The starting design is an antibody Fv set against a bacterial DUF2442 domain-containing protein, possibly a single domain of it.

Target: MNSIYLVEAKYVDNYRIFLKFNTGESGVVDLEDLIMKYKVAAPLQDPQKFSEFFLDSWPTLAWECGFDVAPESLYYRLTRNVAPGLKVA

Starting design: VH: QVQLQQSGPRLVRPSQTLSLTCAISGDSVSSDGIIWSWIRQSPSRGLEWLGRTRFVDEVFNKYAVSVESRITVNPDTSRNQFTLQLNSVTPEDTALYYCAREKGFLFDTDYFDYWGQGTLVTVSS VL: QSALTQPASVSGSPGQSITISCTGTSSEVDDIDYVHWYQQHPDKAPKVLLYEDSKRASGVSSRFSGSKSGNTASLTISGLQAEDQADYHCQSLLFSHRAVFGGGTKLTVL

The predicted pose of the binder on its target:
């Protein structure tokens, strides 16, 4: 398995979400630094709005305000490893 | 050497479905970790990304908001190609359509390293 | 309305240097991350020129260089040549996952 996607996401607290990938790897990530980086993510600084994420059709984390996060970036945050199958030019 | 060869009609009537094909050589449409995209170009809107597909355990897609209600992108592993279907076209869909291979998935680095030759599609009565 | 703004046209003479800018709009993107650049000659498909702000694609002359400061990326072409006359497009990701292109810049070599 060289490509990854999310199979499960559950809100924990503050800006933390439990994630499970198709690889079977799972755990909690903290996304505070990420949502502070982008203007479109500003509404998500409210933890209630942050908790209202969903898995989109890719699938990955997405929010109604239009913010989403690449599953490879989430995988790196969880594992500190580059996603399996990511090709370097 | 990766090459993308496009085919499809150049004239489509309003309300019909636009269908285009991108044949791949030098790579596989089902290659693990590879993404395939459709992009169009018009004088009024410039280059506009339409959507992407990838094959993992199944086909996954993501589409631009502007077309997501009308677009379908499908890989065909038996012919090593992928297709674009755009339903209910109007003259505003007149554009030069490109298929492309997408690279660089880590930390917002995605770019398009190989492009098809382009197919000009005119939507007119 | 693109989320990335480029000048519509730029001109220069052979041997000069020119710079094309690509700026994220404040209404949709606050910071742009990596920016990629494409060259498109008349009647040809775009071809990747630079990726990840400043890395040259295979076979691209060192006359082409890129930089980014804040919300603005720049493509610089030094030693301008007639064959550099083309359209140039910048591209980034909207909200980290959706591709967006600038409006394009037509470079004329006089």

Numbering runs sequentially along each chain and follows no antibody scheme. All structures and outcomes here are computed predictions, unchecked by experiment.

Heavy Ile35, Arg52, Arg54, Phe60 and Lys62 surround target Trp58, together with light His97. Heavy Asp32 and Gly33 hydrogen-bond near the target's N-terminus, while heavy Lys62 and light Arg98 form salt bridges with target Asp68. In CDR-H3, heavy Phe105, Leu106 and Phe107 lie across target Glu72, Tyr76, Val82 and Leu86.

Each mutant is compared with its parent, the highest-ranked design so far.

## Mutant 1

What follows from changing heavy phenylalanine 105 to tyrosine and light arginine 98 to histidine?

Result: A large predicted loss, with no reliable placement on the target. Heavy Phe105 touched target Glu72 and Leu86, while light Arg98 bonded to target Asp68 and the Gly66 backbone. The added hydroxyl or the shorter, mostly neutral histidine could be responsible.

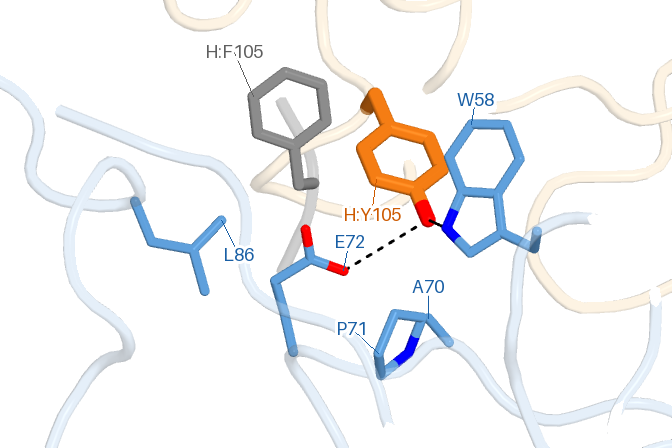
Heavy phenylalanine 105 (gray) to tyrosine (orange), with target residues including Trp58, Glu72 and Leu86 in blue. Each close-up shows one of several predicted models, with close polar atoms joined by dashes; a bond that most other predictions lack is treated as absent in the text.

## Mutant 2

How do heavy leucine 106 to methionine and light serine 96 to aspartate fare?

Result: The mutant ranks far lower, and its pose is uncertain. Heavy Leu106 rested on target Val82 and Leu86, and light Ser96 hydrogen-bonded to the backbone of target Asp68. A new carboxylate beside that acidic residue may be repelled, though neither edit is tested alone.

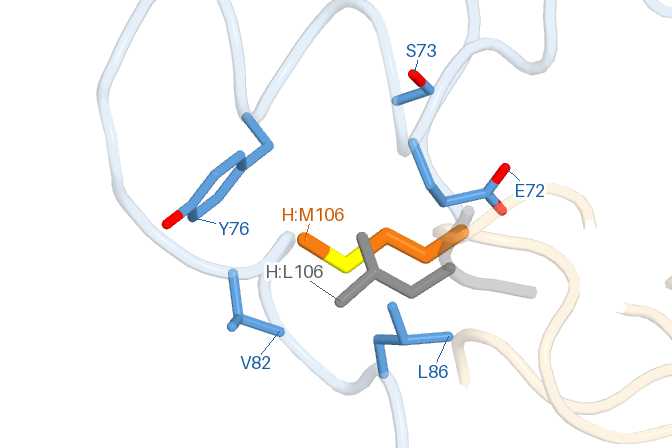
Heavy leucine 106 to methionine, near target Tyr76, Val82 and Leu86.

## Mutant 3

What does heavy glycine 104 to serine do?

Result: Predicted binding is about unchanged, and the parent stays. Neither residue touches the target consistently. Elsewhere, light Glu28 gains contact with target Lys39, while contacts with target Trp58, Asp68 and Glu72 are trimmed.

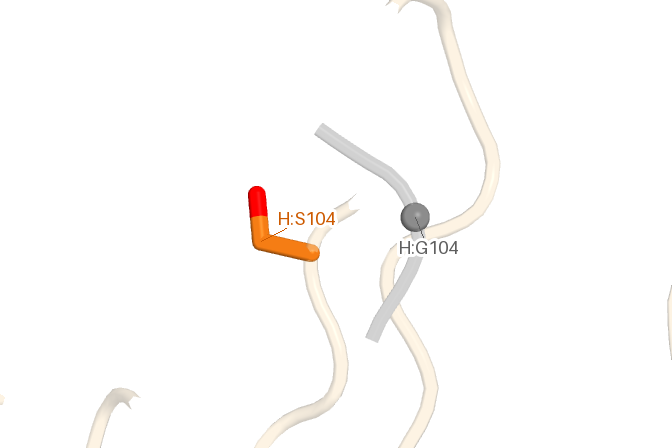
Heavy glycine 104 to serine, with no target residue near enough to draw.

## Mutant 4

What comes of heavy isoleucine 34 to phenylalanine with heavy arginine 54 to tyrosine?

Result: The Fv is predicted to bind far more weakly and finds no dependable pose. Heavy Ile34 had no stable target contact, but heavy Arg54 lay against target Trp58 and hydrogen-bonded to the backbones of target Ile4 and Trp58. Tyrosine probably cannot reproduce that bridge, and the bulkier phenylalanine may also contribute.

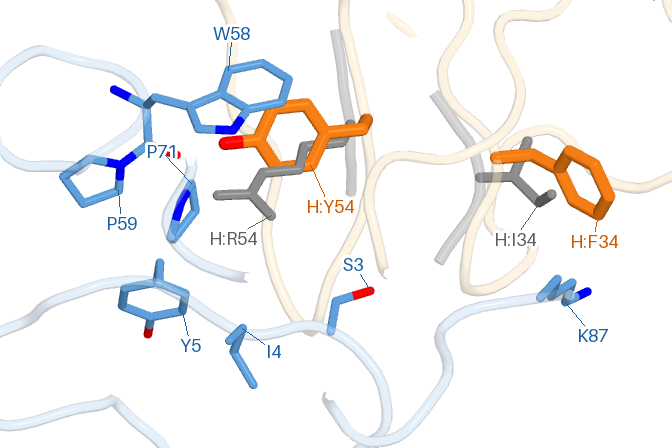
Heavy arginine 54 to tyrosine and isoleucine 34 to phenylalanine, overlaid on the parent's pose near target Ile4, Tyr5 and Trp58.

## Mutant 5

Where do heavy phenylalanine 60 to valine and heavy leucine 106 to isoleucine leave the design?

Result: It ranks much lower, with no convincing pose. Heavy Phe60 covered target Tyr5, Trp58 and Pro59, a patch valine is probably too small to span. Isoleucine branches closer to the backbone than leucine and might also fit differently against target Val82 and Leu86.

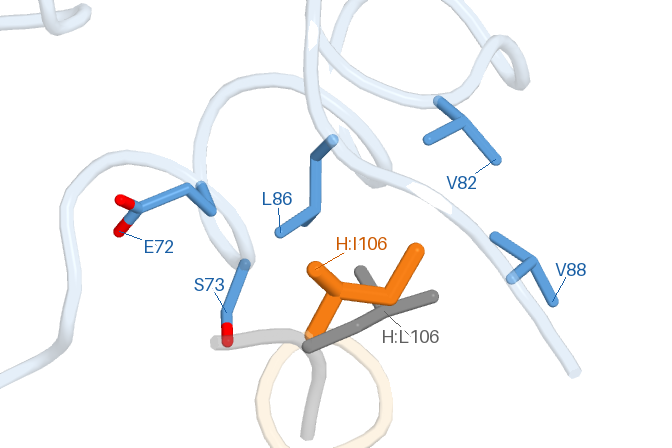
Heavy leucine 106 to isoleucine, near target Val82, Leu86 and Val88.

## Mutant 6

What is the effect of heavy arginine 52 to leucine and heavy phenylalanine 107 to histidine?

Result: The predicted loss is large, and the complex cannot be placed with confidence. Heavy Arg52 flanked target Trp58, and heavy Phe107 met target Tyr76. Either aromatic contact could suffer, since leucine lacks arginine's reach and charge, and histidine is more polar than phenylalanine.

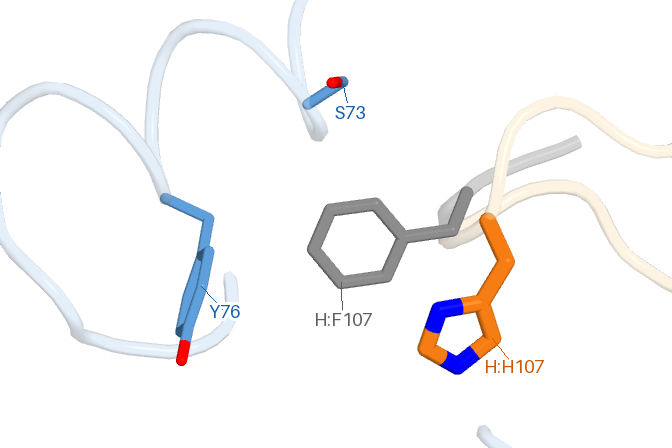
Heavy phenylalanine 107 to histidine, beside target Ser73 and Tyr76.

## Mutant 7

How does the design respond to heavy phenylalanine 60 to leucine and light aspartate 33 to glycine?

Result: It is predicted to bind much more weakly. Heavy Leu60 keeps target Trp58 and Pro59 but misses target Tyr5, which also loses its hydrogen bond to heavy Asp57. Contacts with target Ser3 thin out too, suggesting that the ring supports its neighbours. Light Asp33 only grazed target Lys37 and Tyr38, although glycine could loosen its loop.

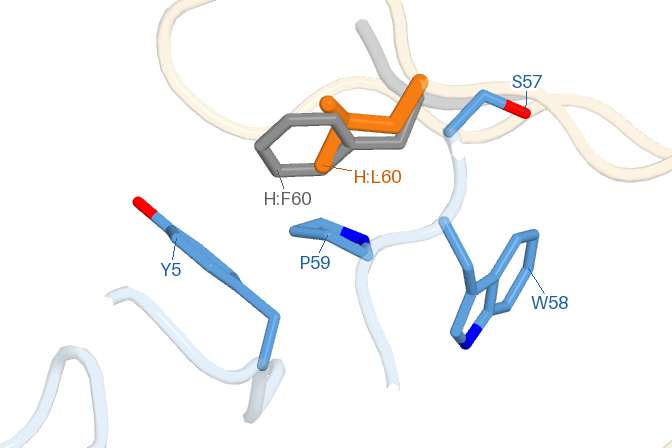
Heavy phenylalanine 60 to leucine, with target Tyr5, Trp58 and Pro59.

## Mutant 8

What happens on changing heavy phenylalanine 105 to glutamine?

Result: A predicted gain, and this mutant becomes the parent. The ring lay against target Glu72 and Leu86, whereas glutamine makes no lasting contact. Light Ser96 and His97 lose contacts as well, so the interactions do not explain the gain. A flexible polar side chain may simply suit the surroundings of acidic target Glu72.

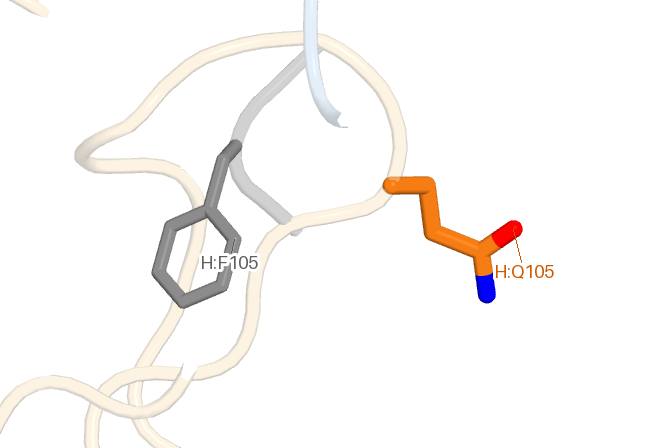
Heavy phenylalanine 105 to glutamine, with the parent overlaid on the new pose and no target residue near enough to draw.

## Mutant 9

How do heavy isoleucine 35 to glutamine and light tyrosine 34 to glutamate compare with the parent?

Result: Together they rank lower. Heavy Gln35 still touches target Trp58, but an amide may suit the indole less than a hydrocarbon does. Light position 34 has no persistent target contact in either form, and heavy Asp57 stops resting against target Tyr5.

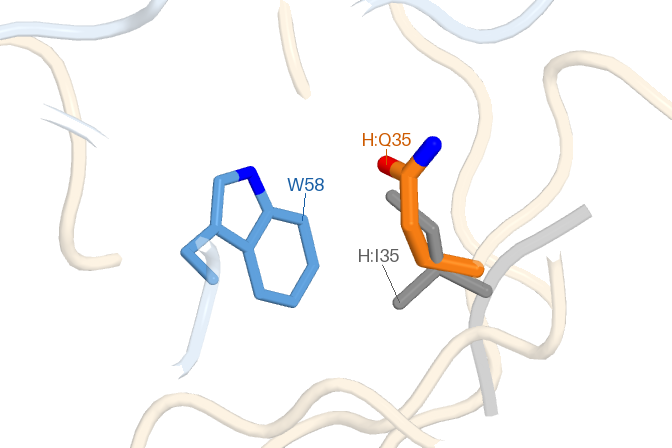
Heavy isoleucine 35 to glutamine, beside target Trp58.

## Mutant 10

What about heavy aspartate 108 to leucine with light leucine 93 to aspartate?

Result: The mutant is predicted to bind more weakly. Neither position holds the target before or after, and heavy Leu106 and light His97 actually gain contacts. The cause may therefore lie in how the antibody supports its own loops.

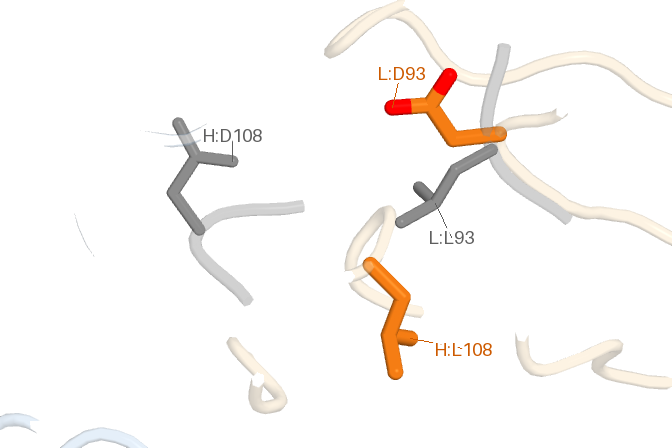
Heavy aspartate 108 to leucine and light leucine 93 to aspartate, with the parent overlaid on the new pose and no target residue in drawing range.

## Mutant 11

What does heavy arginine 54 to tyrosine do alone?

Result: It brings a large predicted loss. The Fv adopts a different pose, in which tyrosine touches and hydrogen-bonds to target Glu72. The bonds to the target Ile4 and Trp58 backbones are gone, suggesting that arginine helps fix the original orientation.

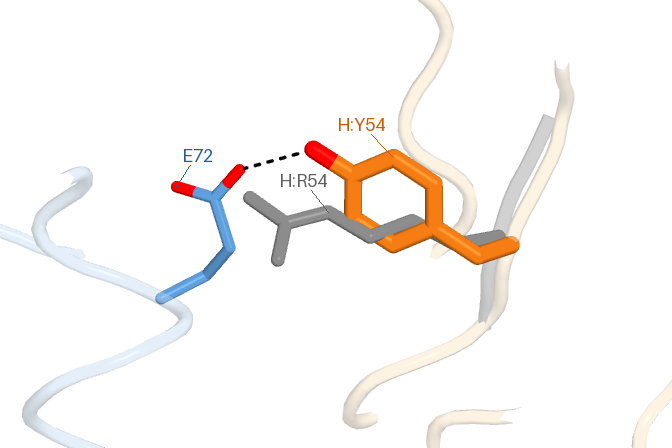
Heavy arginine 54 to tyrosine near target Glu72, with the parent overlaid on the new pose.

## Mutant 12

How does heavy arginine 54 to glutamate fare?

Result: It ranks far lower, and no trustworthy pose emerges. Arginine can donate hydrogen bonds to the backbone carbonyls of target Ile4 and Trp58. Glutamate is shorter, negative and an acceptor, which plausibly explains the loss.

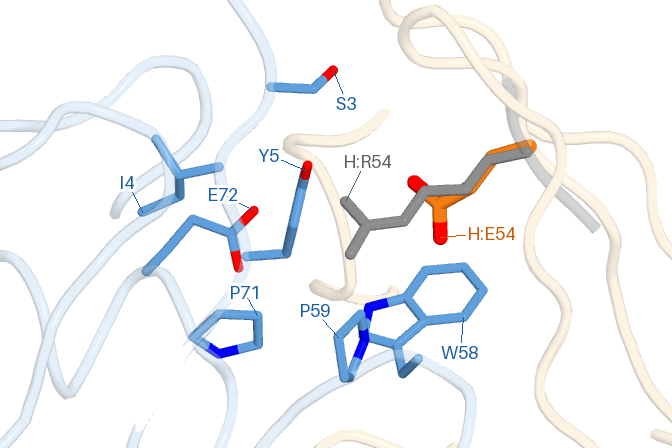
Heavy arginine 54 to glutamate, overlaid on the parent's pose near target Ile4, Trp58 and Glu72.

## Mutant 13

What follows from heavy serine 31 to threonine and light glutamate 28 to aspartate?

Result: The Fv is predicted to bind more tightly, and both edits carry forward. Light Asp28 keeps glutamate's hydrogen bonds to the backbones of target Lys39 and Val40, and now nestles against Val40 as well as Lys39. The shorter side chain may fit more snugly. Heavy position 31 has no consistent contact either way, but could contribute indirectly.

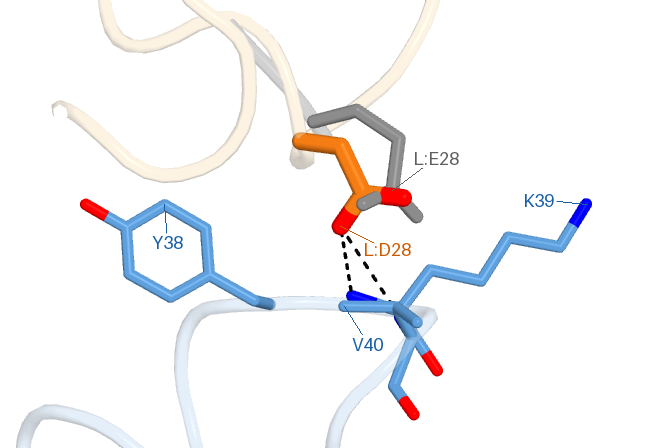
Light glutamate 28 to aspartate, with target Tyr38, Lys39 and Val40.

## Mutant 14

What is the effect of heavy arginine 54 to lysine and heavy phenylalanine 60 to tyrosine?

Result: A predicted loss. Lysine retains the charge and the contact with target Trp58 but drops the backbone hydrogen bonds, so charge alone seems insufficient. Heavy Tyr60 still covers target Tyr5, Trp58 and Pro59, though heavy Val56 and Asp57 no longer lean on Tyr5. Either edit could be involved.

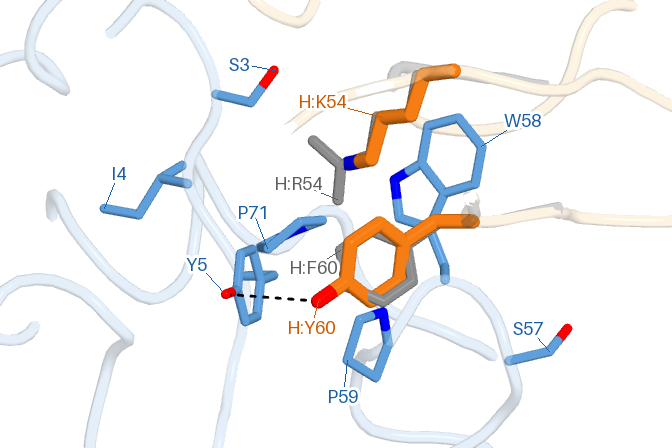
Heavy phenylalanine 60 to tyrosine and arginine 54 to lysine, with target Ile4, Tyr5, Trp58 and Pro59.

## Mutant 15

Where do light aspartate 53 to asparagine and light arginine 98 to leucine leave the design?

Result: It ranks higher, and both edits are kept. Light Leu98 only brushes target Asp68, giving up arginine's salt bridge there and its bond to the target Gly66 backbone. Light position 53 has no stable contact before or after. Light His97 eases off target Asp68 and Val69, while heavy Phe107 gains target Glu72 and light Asp30 gains target Tyr38. This resettling may outweigh the lost bonds, but neither edit can be credited alone.

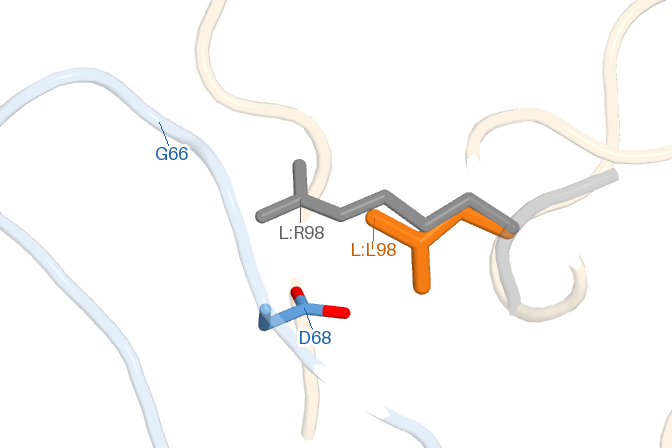
Light arginine 98 to leucine, with target Gly66 and Asp68.

## What the target wants

Mutant 15 is the best design overall and ranks far higher than the start. It carries heavy Thr31 and Gln105, with light Asp28, Asn53 and Leu98.

Final design: VH: QVQLQQSGPRLVRPSQTLSLTCAISGDSVSTDGIIWSWIRQSPSRGLEWLGRTRFVDEVFNKYAVSVESRITVNPDTSRNQFTLQLNSVTPEDTALYYCAREKGQLFDTDYFDYWGQGTLVTVSS VL: QSALTQPASVSGSPGQSITISCTGTSSDVDDIDYVHWYQQHPDKAPKVLLYENSKRASGVSSRFSGSKSGNTASLTISGLQAEDQADYHCQSLLFSHLAVFGGGTKLTVL

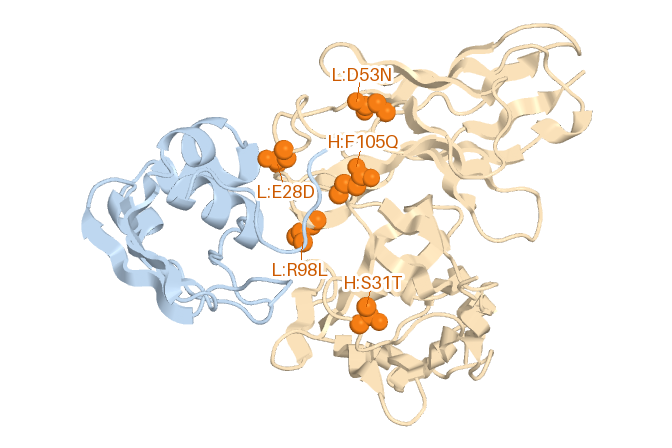
The final complex, with the target pale blue, the binder pale orange and side chains that differ from the start as orange spheres.

The predictions favor an interface built around target Trp58. The clearest preference is for arginine at heavy 54, whose guanidinium reaches the target backbone. Paired edits also suggest keeping phenylalanine at heavy 60 to span target Tyr5, Trp58 and Pro59, along with hydrophobic heavy Ile35, long heavy Arg52 and aromatic heavy Phe107. Heavy Lys62, never varied, supplies a positive charge for target Asp56 and Asp68.

Around this core, they favor glutamine at heavy 105, which meets target Lys87 in the final complex. Less certainly, they favor a short carboxylate at light 28, against the backbone of target Lys39 and Val40. The salt bridge from light 98 appears dispensable.

They disfavor tyrosine or glutamate at heavy 54. On evidence from paired edits only, they also disfavor lysine there, smaller aliphatic residues at heavy 60, and new acidic residues at light 34, 93 or 96.